The target is a rhodanese-like domain-containing protein from Gammaproteobacteria. The site of interest is a patch of loops and helices, with a little strand, where greasy side chains sit among polar and charged ones.

Here is the target: MLKSVSDLVAEARAHLRCVDAATALAEIKDNGGTIIDVRELVEVHNLAAPRSLHIPRGILEMKLPEVVSDADHPLYVHCATGGRATLAAQQLQKLGYTQVAVVTCPVARVKEEQELFGD

And here is the starting binder, a 116-residue nanobody: EVQLVESGGGLVQAGGSLRLFCAASGFTISNDQMAWLRQAPGKRREWVALINPLGYPLYADSVKDRFTISRDNAKNTVSLQMNSLKPEDTAIYFCARFGPETEVLWGQGTQVTVSS

Predicted starting complex, target first:
Amino acid sequence: MLKSVSDLVAEARAHLRCVDAATALAEIKDNGGTIIDVRELVEVHNLAAPRSLHIPRGILEMKLPEVVSDADHPLYVHCATGGRATLAAQQLQKLGYTQVAVVTCPVARVKEEQELFGD
Amino acid sequence: EVQLVESGGGLVQAGGSLRLFCAASGFTISNDQMAWLRQAPGKRREWVALINPLGYPLYADSVKDRFTISRDNAKNTVSLQMNSLKPEDTAIYFCARFGPETEVLWGQGTQVTVSS
């Protein structure tokens, strides 16, 4: 019997820090971290998260080290609703990043907070 | 051949401005996220600015409100306007193609030196 996706995500989150978008942005202002959108390109074209670095989940582990080589650099990962971001964050921890958080808000909320946080 | 070529670097006094250019050849940048990174002597390469295919920019906190990234898909170029320059901005600046494929394409870099 296949495990449910919600159970898989819940298991991953037990070992991950989860924050809302407002908290993530406030922390980034202080620590200089990077917020990452792991959605597919067509989703980003339909609703952009304007202050997020876009790396589709399927290539995240190959691309991110080219841009963020410091293992201690704070990372905040979001997707549309948090599920893909949770699984992505789990893989980033395995890759060696020491400060990875999941942004669990829907992407529309992330966009709203990014626009409000603008300065 | 597929390449990125940076230009516009040089020596400038603190408080001054420079505009960097990145010309892409062998491919079109229309669907790619493009970026500027920099590396100061003895330091790790750090991200400076990115711009997605829709034109939305993202900046590192250290350069926010001073630097502006822009793209011109018709001319196949990316630029970085750098204002209010500080000695800490001294670095080699690299243009990068940050597309949906596996490898990041890098330019050769252009030196920016900011004197106090």

Residues are numbered sequentially along each chain, not by an antibody scheme. Every structure and every change in binding here is a computer prediction, with no lab measurement behind it. The starting nanobody has no reliable modelled pose on the target, and it stands as the best design so far until a candidate beats it.

The first candidate is P53V/E101H, which replaces a rigid proline in the binder's CDR2 loop and an acid in CDR3. Without a pose, neither old residue has known contacts. Placed in the starting design, the pair shifts predicted binding unfavorably. The candidate has no dependable pose either, so contacts can't explain the drop.

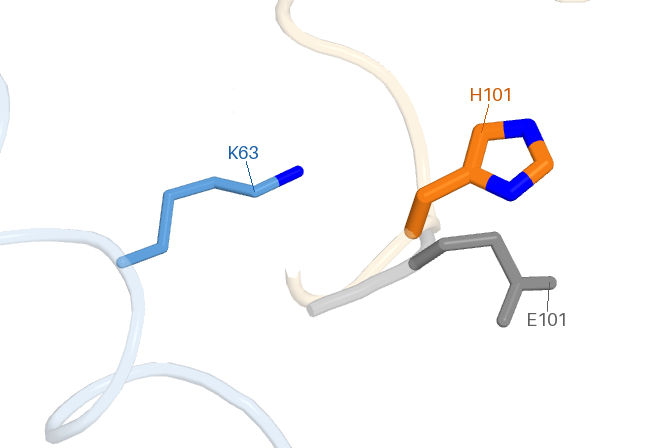
E101H is shown near the target's Lys63, with the old side chain in gray, the new one in orange and the target in blue. The close-ups each come from a single predicted structure, whose polar contacts are dashed; the text follows the consensus of the predictions, so the two can differ.

P53V/L58V combines the same proline swap with a shorter side chain at Leu58, also in CDR2 and also without known partners. This variant is predicted to be a worse binder than the start. Its placement stays uncertain. Val53 features in both losses, but never alone, so we can't pin them on it.

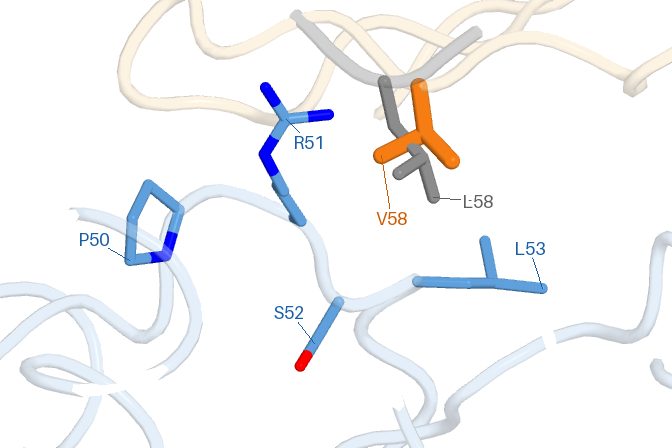
L58V is shown with the target's Pro50, Arg51, Ser52 and Leu53.

P57E/F98Y trades a CDR2 proline for an acid and adds a hydroxyl to Phe98 in CDR3, again with no established contacts to go on. In the modelled complex, it binds less favorably than the start. Both swaps add polarity, but no trustworthy pose emerges to show whether that matters.

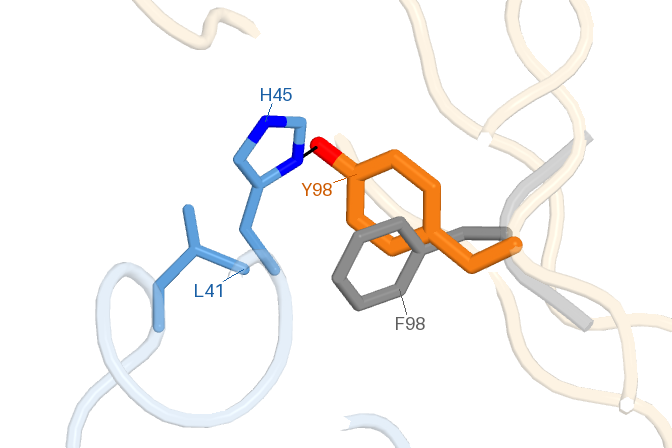
F98Y is shown with the target's Leu41 and His45, the old binder laid onto the new pose.

N52D/Y56I changes two CDR2 residues whose partners are unknown, turning an amide into an acid and an aromatic ring into a branched hydrocarbon. The predicted interaction is undermined. The binder still doesn't settle on the target, leaving the cause open.

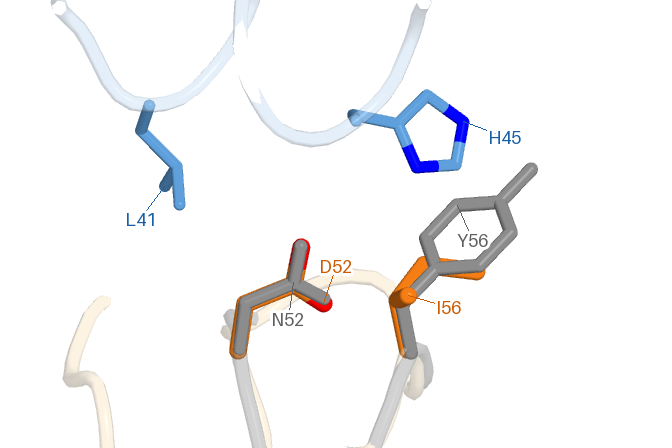
Y56I and N52D are shown with the target's Leu41 and His45, the old binder laid onto the new pose.

N52T/V104L puts threonine in place of CDR2's Asn52 and lengthens CDR3's Val104, neither of which has a defined contact. Together they shift predicted binding favorably, and this becomes the best design so far. There is now a pose to read: Thr52 grazes the target's Pro50 and Ser52, while Leu104 just reaches its Lys63. Slightly greasier side chains may help the loops settle, though such light touches explain little.

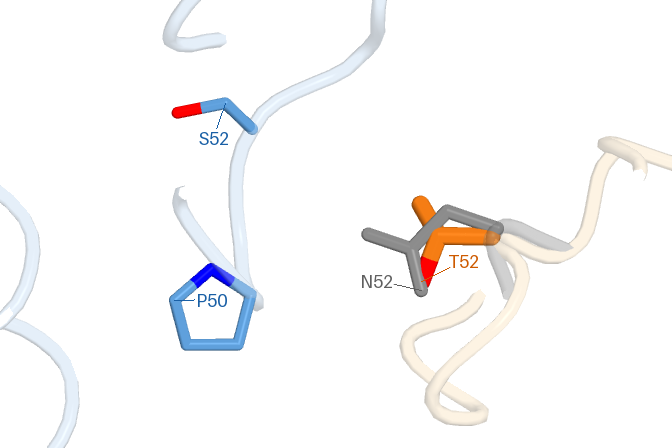
N52T is shown with the target's Pro50 and Ser52, the old binder laid onto the new pose.

I29V/L58I trims Ile29 in CDR1, which has no consistent contact with the target, and reshapes Leu58, which rests against the target's Leu53. The variant is predicted to be about as good a binder as the best design so far, and it isn't kept. Val29 stays out of the interface and Ile58 leans on the same leucine, as one might expect of such conservative swaps.

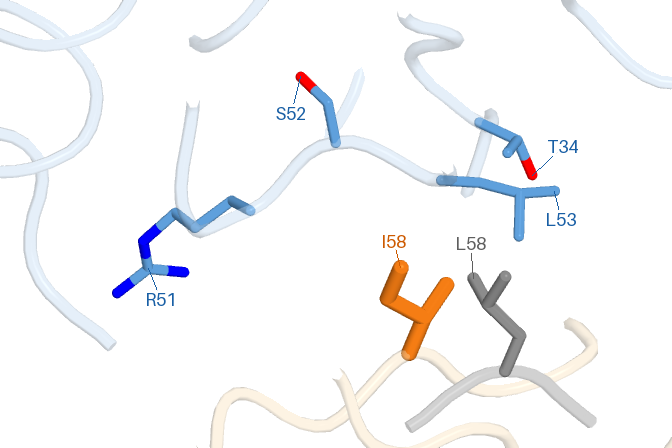
L58I is shown with the target's Thr34, Arg51, Ser52 and Leu53.

N31L/Y56R replaces CDR1's Asn31, which has no steady partner, and Tyr56, which lies against the target's Pro50 and Arg51. In the model, it binds far less favorably than the best design so far, and the pose becomes unreliable. Putting a positive charge beside the target's arginine is a plausible cause, although Leu31 may contribute.

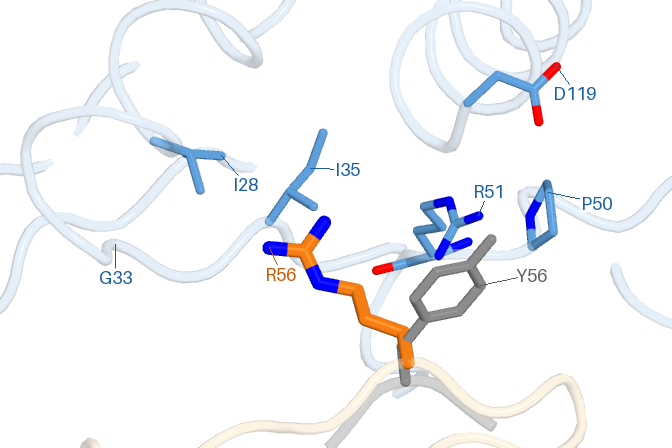
Y56R is shown with target residues including Pro50, Arg51 and Asp119.

P53L/L58I changes the binder's Pro53, which makes no lasting contact, and Leu58, which sits on the target's Leu53. The predicted interaction is greatly reinforced, and both swaps carry forward. The binder's new Leu53 presses against the target's His54, and its neighbor Leu54 gains a contact with the target's Ala48. Ile58 only brushes the target's Arg51.

Since L58I was part of a neutral pair earlier, P53L is the likelier driver, though it is never tested alone. Leucine may reach the histidine ring where proline, and perhaps the valine tried before, falls short.

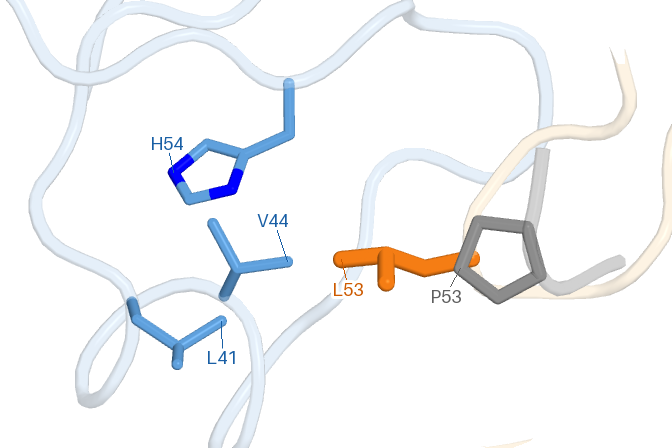
P53L is shown with the target's Leu41, Val44 and His54.

T52V/L104I revisits two positions. In the current pose, Thr52 hydrogen-bonds to the backbone of the target's Pro50 and touches its Ser52, while Leu104 lies against its Lys63 and Glu66. The pair shifts predicted binding favorably, giving a new best design so far. Val52 gives up the hydrogen bond but nestles along the target's Arg51, Ser52 and Leu53, and Ile104 keeps the same partners.

Elsewhere, the binder's Trp47 meets the target's His73, Tyr56 hydrogen-bonds to its Asp119, and Pro100 settles on its Leu41. Replacing threonine's hydroxyl with a methyl may let the whole binder seat more snugly, but either swap could be responsible.

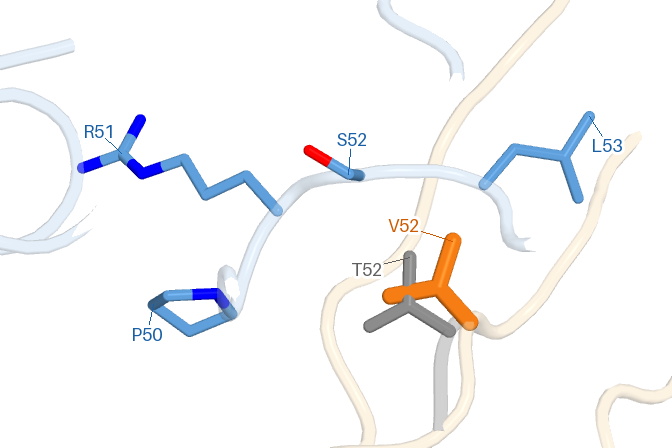
T52V is shown with the target's Pro50, Arg51, Ser52 and Leu53.

L50M/I104L makes CDR2's Leu50, which rests on the target's Leu53, more flexible, and returns leucine to position 104, where isoleucine touches the target's Lys63 and Glu66. This is predicted to be a worse binder than the best design so far. Met50 keeps its contact and extends to the target's Val67, but Leu104 holds only Glu66. The binder's Leu53 and Pro100 also lose their packing on His54 and Leu41, so extra reach in one spot may be unseating others.

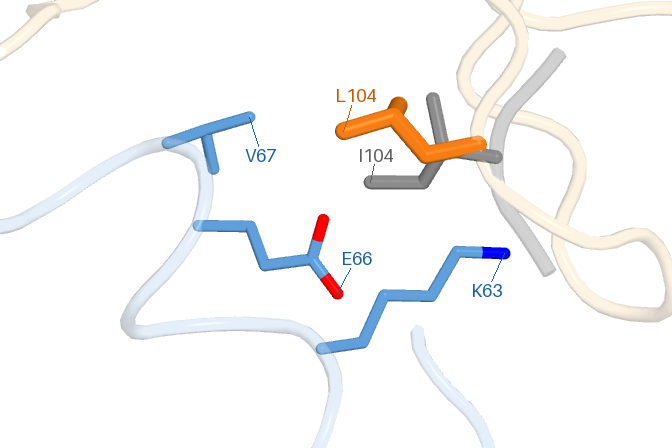
I104L is shown with the target's Lys63, Glu66 and Val67.

L53N/P100E puts polar groups in place of the binder's Leu53, which leans on the target's His54, and Pro100, which leans on its Leu41. In the computed complex, it binds far less favorably than the best design so far. Asn53 merely skims the target's Val44 and His54. Glu100 stays on Leu41 and even adds a hydrogen bond to His54, but that apparently can't repay the lost packing or the cost of taking polar groups out of water.

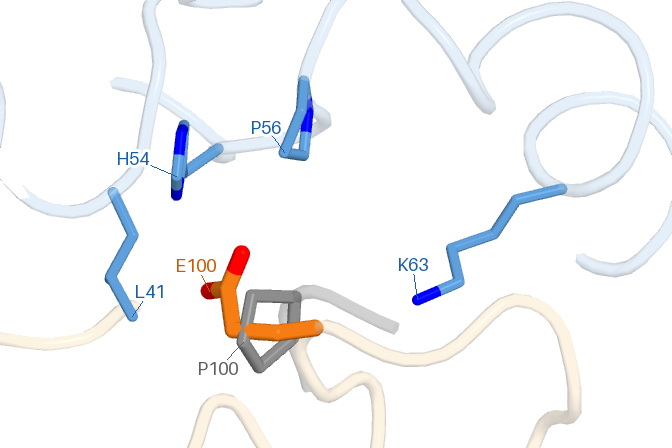
P100E is shown with the target's Leu41, His54, Pro56 and Lys63.

Q33L/F98D alters CDR1's Gln33, which lies against the target's His54 and hydrogen-bonds to its backbone, and Phe98, which sits among the target's Leu53, Ile55, Lys63 and Val67. The predicted interaction is severely undermined, and no convincing pose survives. Either swap could do it: leucine's side chain can't make the hydrogen bond, and aspartate brings a small charged group to a largely greasy patch.

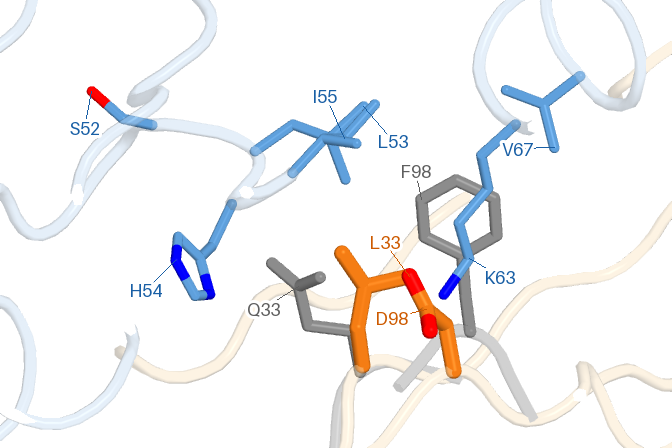
F98D and Q33L are shown with target residues including Leu53, His54, Ile55 and Val67, the variant laid onto the earlier design's pose.

V52T/E101P restores threonine where Val52 lines the target's Arg51, Ser52 and Leu53, and puts proline at Glu101, whose backbone hydrogen-bonds to the target's Lys63. Predicted binding shifts very unfavorably. Thr52 regains its bond to the target's Pro50 backbone but loses valine's packing, and Tyr56 lets go of Asp119. Pro101 loses the Lys63 bond and only grazes the target's Ile59, perhaps because its ring constrains the CDR3 backbone.

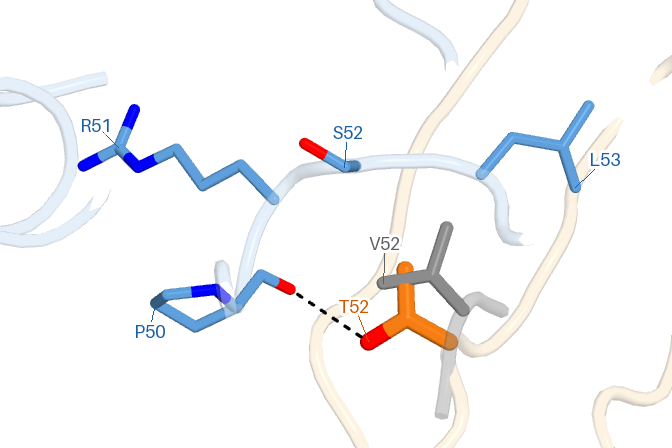
V52T is shown with the target's Pro50, Arg51, Ser52 and Leu53.

V52H/G99Q enlarges two binder residues: Val52, tucked against the same target loop, and CDR3's Gly99, whose backbone also hydrogen-bonds to the target's Lys63. The result is predicted to be a far worse binder than the best design so far, with no dependable pose. Crowding is a reasonable guess, since histidine is much bulkier than valine and glutamine adds a side chain where there was none.

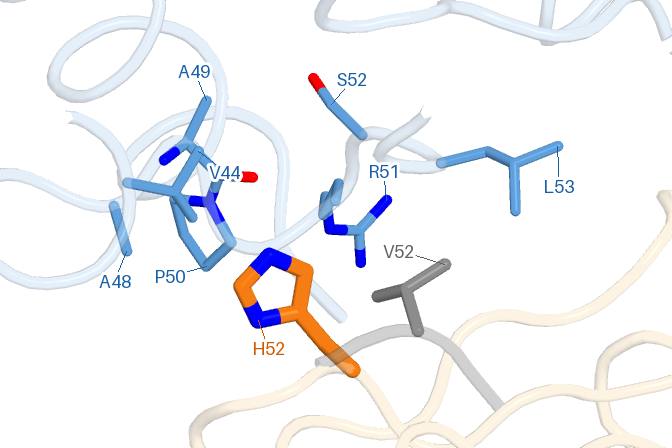
V52H is shown with target residues including Ala48, Pro50, Arg51, Ser52 and Leu53.

Q33V/E101V puts valine at both Gln33, the partner of the target's His54, and Glu101, with its backbone bond to the target's Lys63. In the model, it binds far less favorably than the best design so far. Val101 keeps that bond, whereas Val33 leaves His54 and touches the target's Leu53 instead. The binder's Leu37, Val52 and Phe98 lose contact with Val67, Arg51 and Leu53, respectively. This points toward the missing glutamine, though Glu101's charge could matter too.

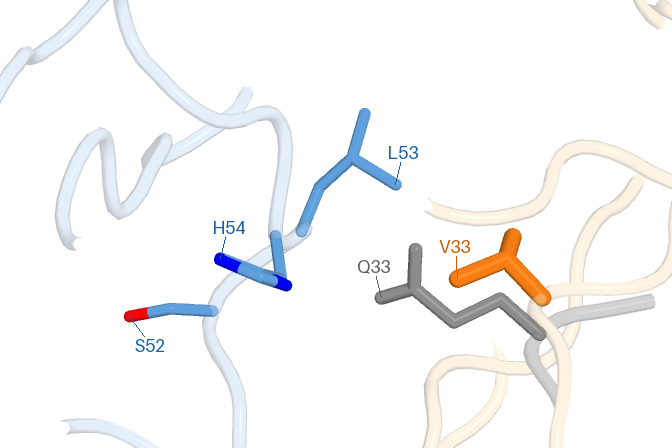
Q33V is shown with the target's Ser52, Leu53 and His54.

Q33S/Y56E shortens Gln33, with its bond to the target's His54 backbone, and replaces Tyr56, which rests on the target's Arg51 and hydrogen-bonds to both it and Asp119. The predicted interaction is badly undermined, and the pose turns uncertain. Serine may be too short to reach, while glutamate could suit the arginine but repel the aspartate. Isoleucine, arginine and glutamate have each appeared at position 56 in losing pairs, and all lack tyrosine's ring and hydroxyl.

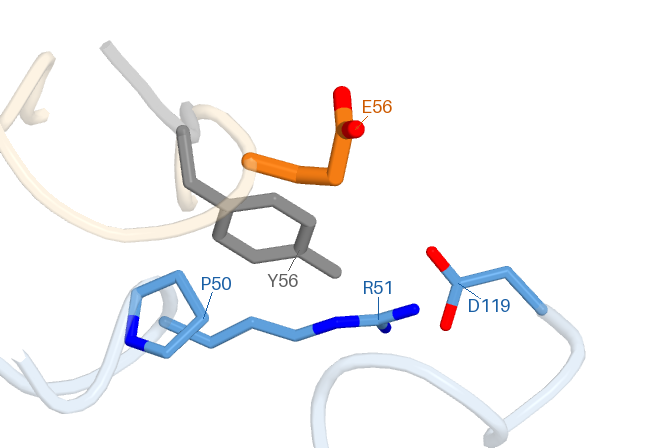
Y56E is shown with the target's Pro50, Arg51 and Asp119, the variant laid onto the earlier design's pose.

Q33E/P100L turns the amide facing the target's His54 into an acid and replaces the proline resting on its Leu41 with leucine. The pair shifts predicted binding very unfavorably, leaving no reliable pose. Glutamate has glutamine's length but can't donate a side-chain hydrogen bond. Leucine is still greasy, so if position 100 contributes to the loss, proline's hold on the loop's shape may be what is missing.

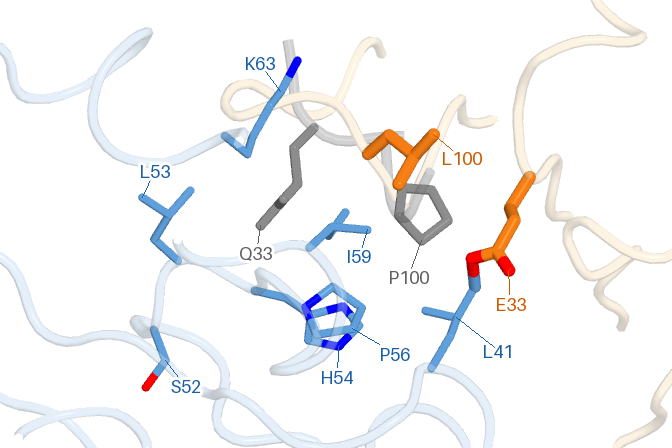
P100L and Q33E are shown with target residues including Leu41, His54, Pro56 and Lys63.

L54I/F98Q reshapes CDR2's Leu54, which touches the target's Ala48 and Pro50, and puts an amide where Phe98 meets its Leu53, Ile55, Lys63 and Val67. The variant is predicted to be a far worse binder than the best design so far, and can't be placed with confidence. Losing the aromatic ring seems the bigger disruption, echoing the aspartate candidate, though isoleucine's different branching may also cost something.

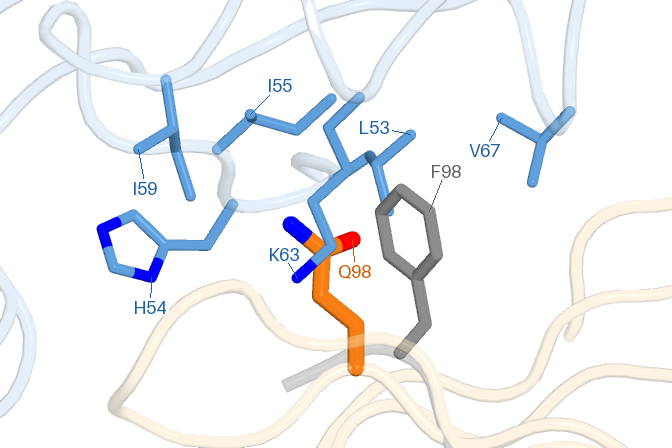
F98Q is shown with target residues including Leu53, Ile55, Lys63 and Val67, the variant laid onto the earlier design's pose.

The overall best is therefore the T52V/L104I candidate, which differs from the start by N52V/P53L/L58I/V104I. It has a confident modelled interface and is predicted to bind far better than the starting nanobody.

Its sequence is: EVQLVESGGGLVQAGGSLRLFCAASGFTISNDQMAWLRQAPGKRREWVALIVLLGYPIYADSVKDRFTISRDNAKNTVSLQMNSLKPEDTAIYFCARFGPETEILWGQGTQVTVSS

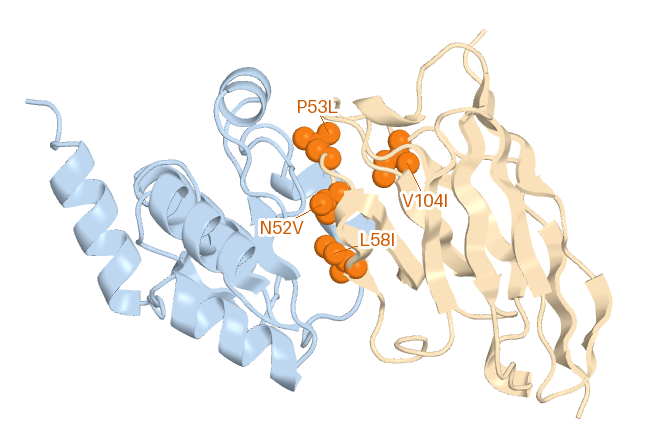
The whole final complex is shown with the target in pale blue, the binder in pale orange and the side chains that differ from the start as orange spheres.

So what does this target want? Because the swaps come in pairs, individual preferences are inferences, but the predictions favor a close hydrophobic fit held by a few well-placed hydrogen bonds. In CDR2, that means a compact valine at 52 against the target's Arg51 to Leu53, a leucine at 53 on its His54, and leucines at 50 and 54 on either side. The target's greasy patch around Leu53, Ile55 and Val67 suits the binder's Phe98, with framework residues Leu37 and Trp47 also covering Val67. Pro100 fits against the target's Leu41, and Ile104 along its Lys63 and Glu66.

The favored polar anchors are the binder's Gln33, bonded to the target's His54 backbone, Tyr56, bridging its Arg51 and Asp119, and the backbone of Gly99 and Glu101, holding its Lys63. The predictions argue against replacing Gln33 or Tyr56, putting polar or charged groups at 53 or 98, adding bulk at 52 or 99, and moving prolines into or out of this stretch of CDR3. They also caution against chasing a new hydrogen bond at the expense of packing that already fits.